Target, a TlpA disulfide reductase family protein from Gammaproteobacteria: MNASCTKTLALLLTLMAWTAQAAMPPQSGDKAPDWILTNAEGKPTSLYRDSDDAQVVLVFWASWCPFCLDLMPQLEALQTELAEKPVKFFALNVWEDGDPVQYLATKAPHLRLLLKAETVAQRYGVVGTPGLFVMDEEKNITYIRQRGTSSEEAITAVRTALGY

Starting design, a 92-residue minibinder: EREMQERFEKMLEAARGKSPRTVRKILKQFMYEEFPDAGGGADDEVVEEMMAEMRKIMKYREENSDSEEEEENEELREEISQFLHLMFSLLR

Backbone model:
Amino acid sequence: MNASCTKTLALLLTLMAWTAQAAMPPQSGDKAPDWILTNAEGKPTSLYRDSDDAQVVLVFWASWCPFCLDLMPQLEALQTELAEKPVKFFALNVWEDGDPVQYLATKAPHLRLLLKAETVAQRYGVVGTPGLFVMDEEKNITYIRQRGTSSEEAITAVRTALGY
Amino acid sequence: EREMQERFEKMLEAARGKSPRTVRKILKQFMYEEFPDAGGGADDEVVEEMMAEMRKIMKYREENSDSEEEEENEELREEISQFLHLMFSLLR
């Protein structure tokens, strides 16, 4: 192998390492990145601190998102069904140009609304809404909705990941 | 397929009365959800071309919103099908 081939191989390995480190969002089995976000009243919420000993369902959403119209009421129904279980549901609002407080009050009133979650969405690799994640009690990600999944399929997958 | 057309029609209803900025966001999310093999995002030229075509469909739908005629409903479905094929070809 000549010096040109050796430099090419080393460059490729360097690019793969750099790309994997820079572009890799968390996957199923990974520890969920922590965050601090505020609700509409300005009260702070931390993922790890405020979900201790509970599983977590996170949804990244916006009030203009047509796919969220189908999903958010179903998440509300599931949250209500599981109200006595150690599961917390957080609705992380992103890329908003409307009234997320009013929207959620009518479509999913018991989901915990958190605002201005664009930086958290970036950290989680969310580039479109809805982004949907389930985490176990130790905040290991146990499910990530793939783009194109129907609301009904996503709810079934959330139940499976939660064990309920 | 028929389910994608139904989701497209829901998108059109969500876009009704919205500002062009919001309509663009709605369209980009539809492209993201429905064409997973197209990568992370469309460039601005593709988005603007699809916006122009989407406006034509929205205008047609508004002009025929009270119609229960099967022929007009079929034409709308054909226009949506052509739009979706164009979108797929532009996102490659």

The site on the target comprised P66, F67 and D70 in helical structure, together with loop residues W64, C65, W95, D97, V127 to T129, R145 and R147 to T149. The binder met it with its first two helices and the loop after them. All structures and binding effects here are computed estimates that only experiments could confirm. Substitutions were always made in the binder, and each variant was compared with the baseline, the best design up to that point.

The first variant was Q29M+Y32L+E33M, in helix 2. Q29 had hydrogen-bonded to the backbone of target T129, Y32 had rested on V127, G128 and R147, and E33 had formed a salt bridge with R145. The substitutions greatly weakened predicted binding. No reliable bound structure emerged. Losing the polar group at 29 and the ring at 32 may have mattered, but the three effects could not be separated.

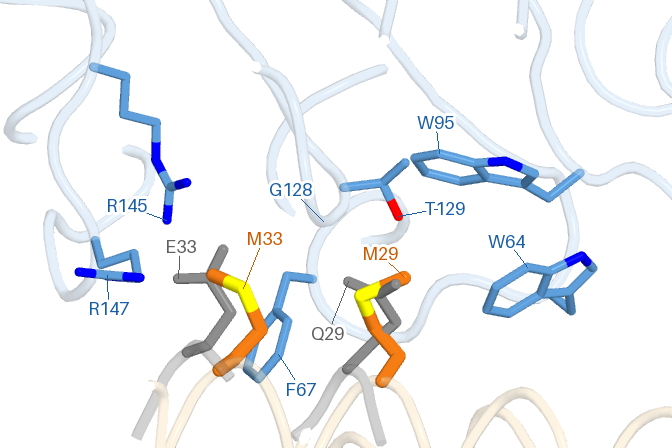
Q29M and E33M near target W64, F67, T129 and R145, with old side chains in gray, new ones in orange and target residues in blue. The close-ups each come from a single predicted structure, whose polar contacts are dashed; some don't hold up in repeat predictions, and the text doesn't count them.

R7D+M11V altered helix 1, where R7 had grazed target F67 and M11 had lain against P66. This variant outperformed the baseline in the predictions and replaced it. D7 now packed against F67, while V11 kept the P66 contact. Binder Q29 also reached F67, and E34 lost its hold there. The shorter side chains perhaps let the helices settle differently around this ring, although the contacts offered no clear explanation.

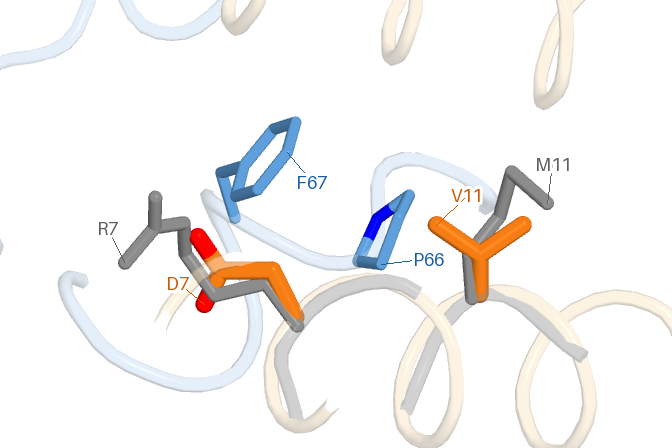
R7D and M11V beside target P66 and F67.

In K25N+E33L+P36N, the outgoing K25 had touched target W64, W95 and D97, E33 had paired with R145, and P36 had leaned on R147. Predicted binding after these substitutions was sharply reduced, and the binder could not be placed with confidence. Asparagine may have been too short to reach the tryptophans from position 25, and removing proline may have loosened the loop.

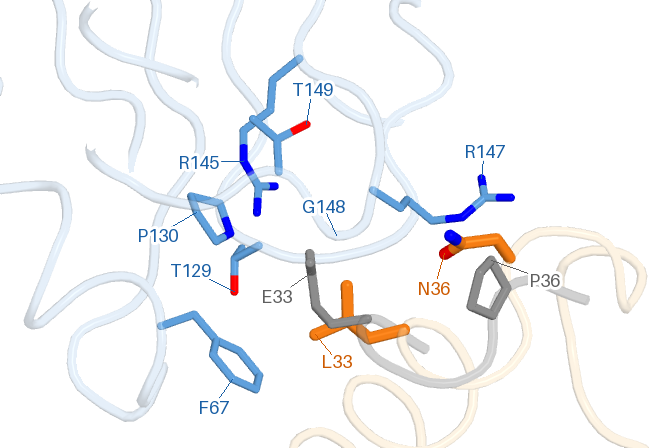
E33L and P36N near target F67, R145 and R147.

Next came A14R+F30T+Y32W. A14 had sat against target P66, F30 had brushed F67, and Y32 had covered V127, G128 and R147. The combination tended to worsen modelled binding severely, leaving no dependable complex. Arginine and tryptophan could have crowded their sites, while threonine may have left a gap where a ring had been.

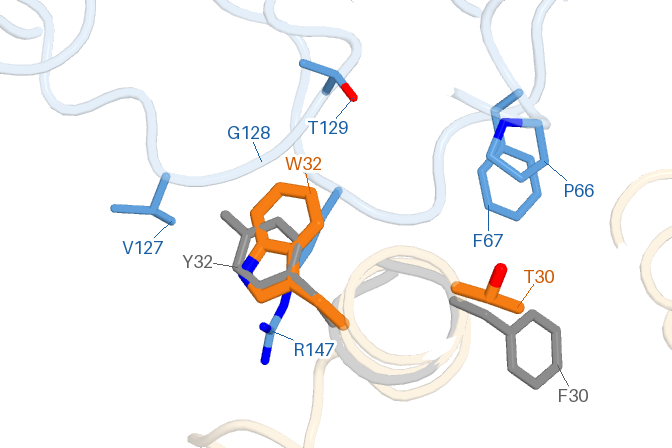
F30T and Y32W with target F67, V127, G128 and R147.

K25R+Q29D changed two residues a helical turn apart. K25 had packed on target W64, hydrogen-bonded to the W95 backbone and formed a salt bridge with D97. Q29 had contacted F67, G128 and T129. Swapped into the baseline, the pair boosted predicted binding and was carried forward.

R25 gave up the lysine's polar bonds but lay against both tryptophans. D29 kept the hydrogen bond to the T129 backbone and added another to that residue. Elsewhere, binder F30 settled onto F67, while Y32 lost G128 and P36 lost a backbone hydrogen bond to R147. The flat guanidinium group of arginine suits aromatic rings, and a short carboxylate can accept several hydrogen bonds, so either substitution could have contributed.

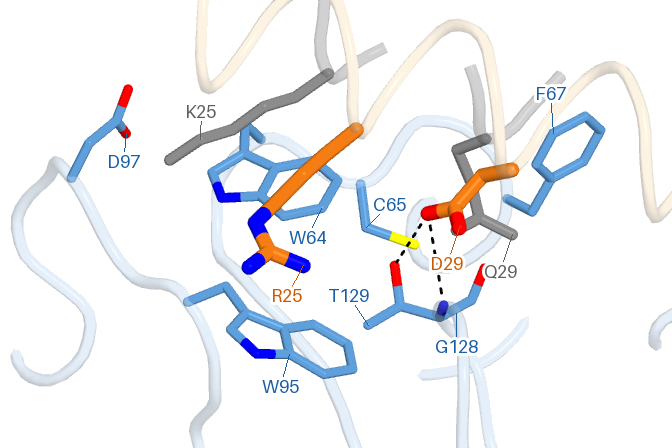
K25R and Q29D among target W64, W95, D97 and T129.

T22V+E33D replaced a threonine that hydrogen-bonded to target D97 and a glutamate that reached R145 and the G148 backbone. When it was introduced, predicted binding was greatly weakened, with no trustworthy binding mode. Valine resembles threonine in shape but lacks the hydroxyl needed for the D97 bond. Aspartate keeps glutamate's charge but may have been too short to span the site.

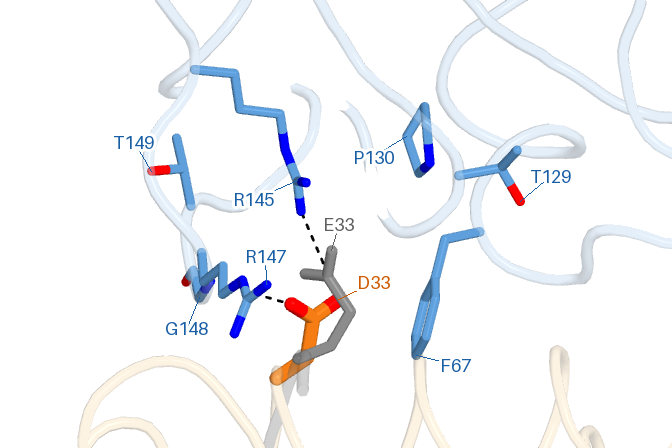
E33D near target F67, R145 and G148.

Before K10Q+F30W+E34D, K10 had only skimmed target P66 and D70, F30 had packed on F67, and E34 had been at that ring's edge. The substitutions substantially weakened computed binding. Q10 merely grazed P66, W30 stayed on F67, and D34 made no lasting contact. Binder V11 also lost P66, so the larger ring at 30 may have nudged helix 1 away. Losing a positive charge near D70 was another possible cost.

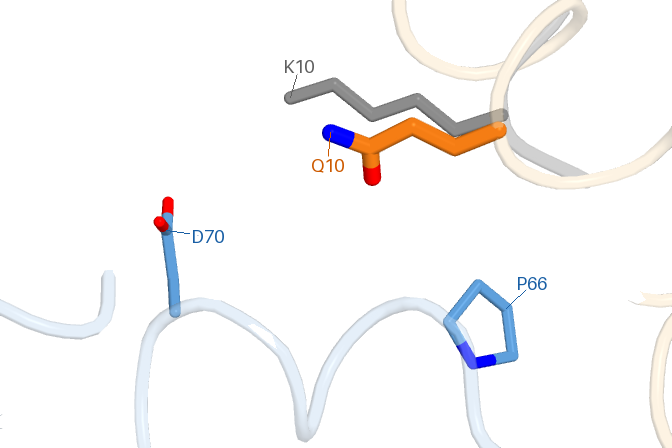
K10Q beside target P66 and D70.

K18H+D29H+Y32W involved the K18 contact with target D97, the D29 hydrogen bonds to T129, and the Y32 packing on V127 and R147. In the predictions, this binder fell far short of the baseline and found no convincing position. Histidine may have fitted poorly where the compact aspartate had been. Tryptophan at 32 had now appeared in two heavy losses, though never alone.

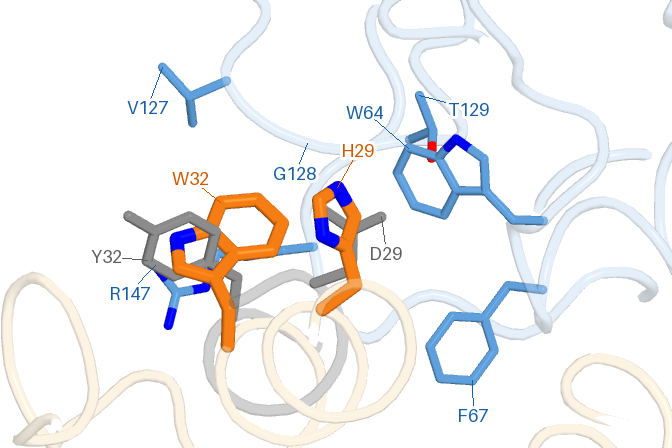
D29H and Y32W near target F67, V127, T129 and R147.

F30R+E33Q changed two residues that both lay on target F67, with E33 also bound to R145. Modelled binding after the substitutions was much reduced. Q33 still touched F67 and hydrogen-bonded to R145 and the backbones of G148 and T149, and binder A38 gained a backbone bond to R147. R30, however, had no stable partner, and binder V11 and A14 both left P66. The new hydrogen bonds apparently could not make up for the lost nonpolar packing.

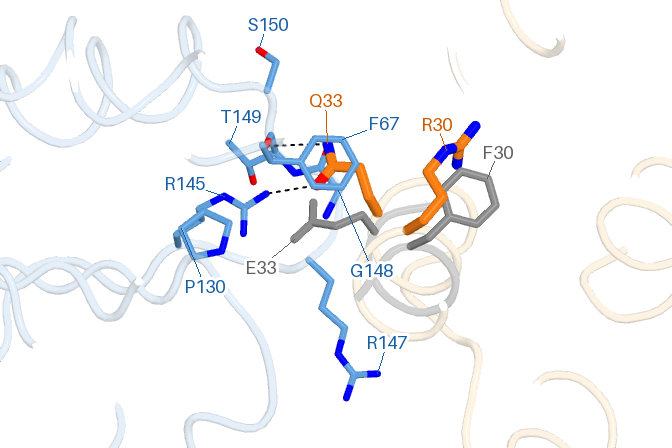
F30R and E33Q with target F67, R145, G148 and T149.

In D29N+E34P, the original aspartate had been bonded to target T129, and the glutamate had only lightly touched F67. This pair tended to worsen predicted binding drastically, and no credible complex was obtained. Proline lacks a backbone amide hydrogen and could have distorted the end of helix 2, so the result did not establish that position 29 needed a charge.

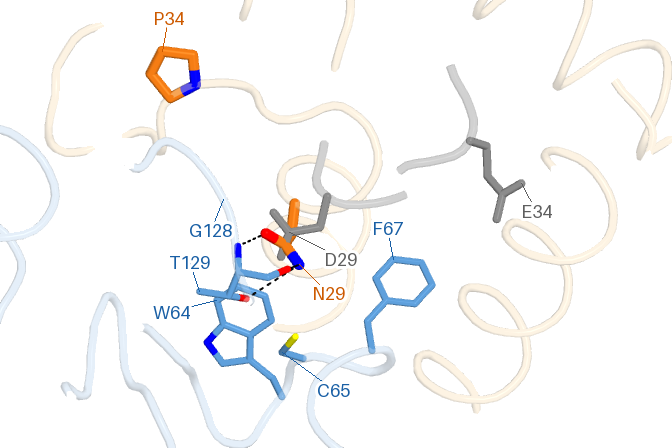
D29N and E34P near target F67, G128 and T129.

P20E+E70V changed binder residues in helices 2 and 4, neither of which had a persistent target contact. Placed in the baseline, the pair did not appreciably alter predicted binding and was not retained. The new side chains also stayed clear of the target, which probably explained the tolerance.

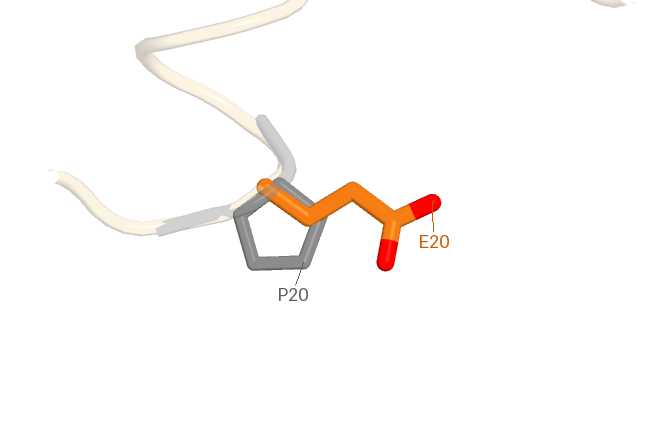
P20E, with no target residue close enough to be drawn.

K18Y+R25F put aromatic rings in place of K18, which had touched target D97, and R25, which had rested on W64 and W95. With these introduced, computed binding was weakened. Y18 contacted W64 and D97, F25 kept both tryptophans, and binder S19 gained a hydrogen bond to D97. The added contacts did not account for the decline, but removing two positive charges near the acidic D97 may have done so.

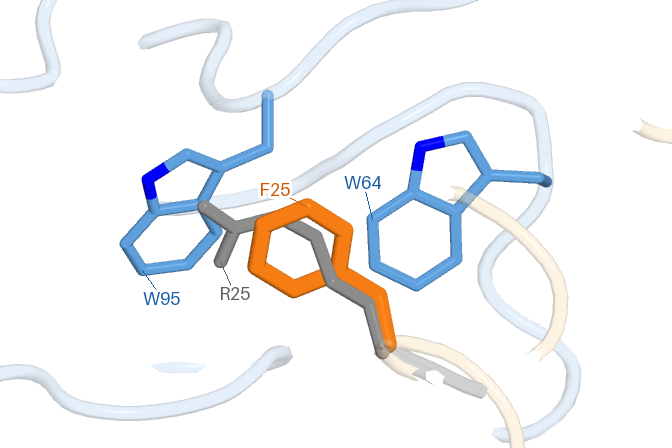
R25F against target W64 and W95.

K10L+D29Q+E33V replaced a lysine near target D70, the aspartate bonded to T129, and the glutamate that stretched past F67 to R145. It weakened predicted binding by a wide margin, leaving the binder's placement uncertain. Glutamine had been tolerated at 29 earlier, so its return seemed an incomplete explanation. Valine, short and unfavorable in helices, may have filled position 33 poorly.

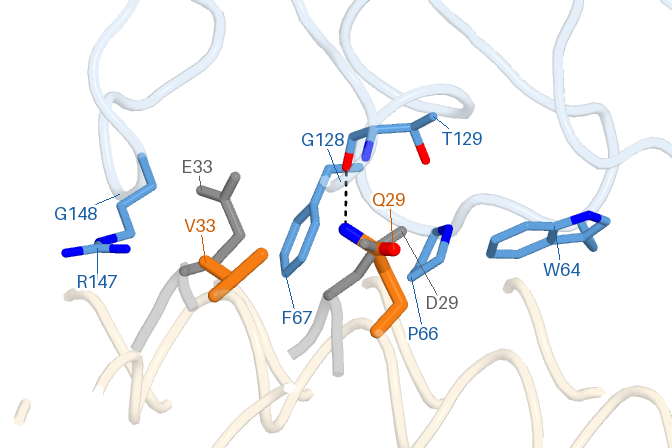
D29Q and E33V near target F67, T129, R147 and G148.

E33M+A38V+G40A combined substitutions in helix 2 and the following loop. E33 had contacted target F67, R145, R147 and G148, whereas A38 had no regular partner and G40 had just brushed R147. The variant outperformed the baseline in the predictions and became the new one.

M33 lost the salt bridge but packed against F67, G148 and T149. The V38 backbone hydrogen-bonded to R147, and A40 made no steady contact. Binder Y32 gained a backbone-to-backbone bond with G148, while V11 lost P66. Flexible methionine and a reshaped loop may together have fitted this stretch of the target more closely. E33M had also been part of the first variant, showing that a poor combination need not rule out each of its members.

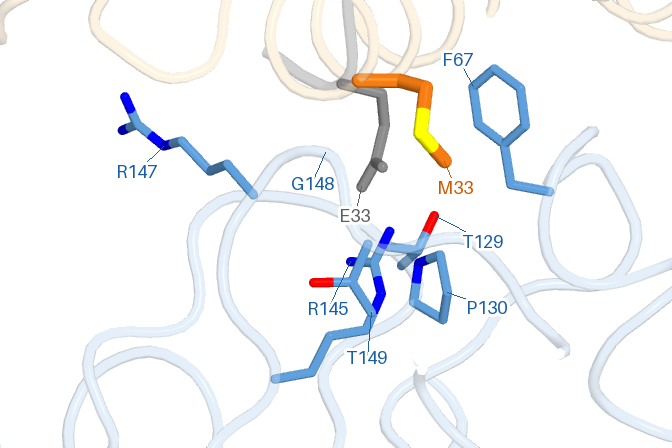
E33M among target F67, R145, G148 and T149.

R2K+K18R+I26L was a conservative set. R2 had been away from the interface, K18 had touched target D97, and I26 had packed on W64 and P66. It tended to leave predicted binding alone, and the baseline was kept. K2 remained out of contact, R18 reached W64 and formed a salt bridge with D97, and L26 kept the isoleucine's partners. Binder F30 lost F67, which may have offset any gain.

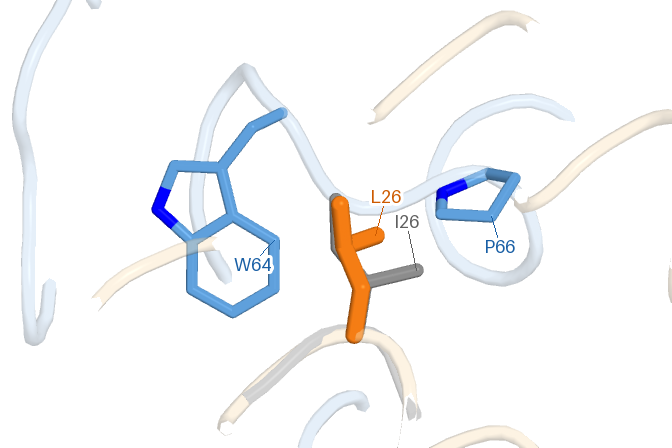
I26L beside target W64 and P66.

The best design overall carried R7D+M11V+K25R+Q29D+E33M+A38V+G40A. It was predicted to bind far better than the starting design, with a confidently modelled interface.

Final design: EREMQEDFEKVLEAARGKSPRTVRRILKDFMYMEFPDVGAGADDEVVEEMMAEMRKIMKYREENSDSEEEEENEELREEISQFLHLMFSLLR

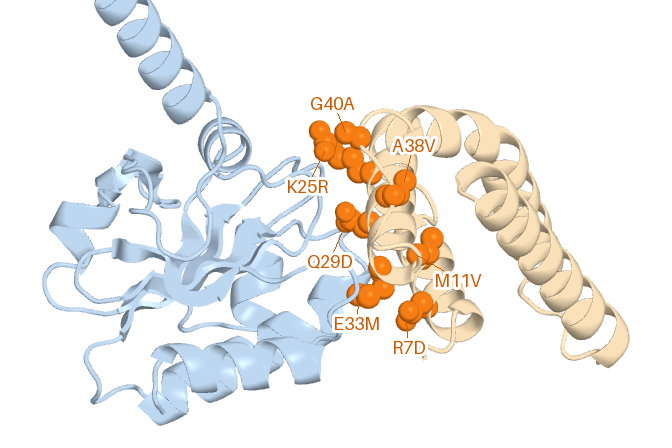
The final complex, with the target in pale blue, the binder in pale orange and side chains that differ from the start as orange spheres.

The predictions favored a binder that laid helix 2 across the target's exposed rings: arginine at 25 on W64 and W95, isoleucine or leucine at 26 on W64 and P66, and phenylalanine at 30 with methionine at 33 on F67. Helix 1 added D7 on F67 and a small A14 on P66. The favored polar groups were aspartate at 29 for target T129, a hydroxyl at 22 and a basic side chain at 18 for D97, and lysine at 10 for D70. Binder Y32, P36 and the backbone at 38 held the target loop around R147 and G148, and a salt bridge to R145 was dispensable.

The predictions disfavored combinations that replaced Y32, F30 or D29, put aspartate, valine or leucine at 33, removed the positive charges at 18 and 25, or placed proline at 34. Because every variant carried several substitutions, these preferences remained inferences about the individual positions.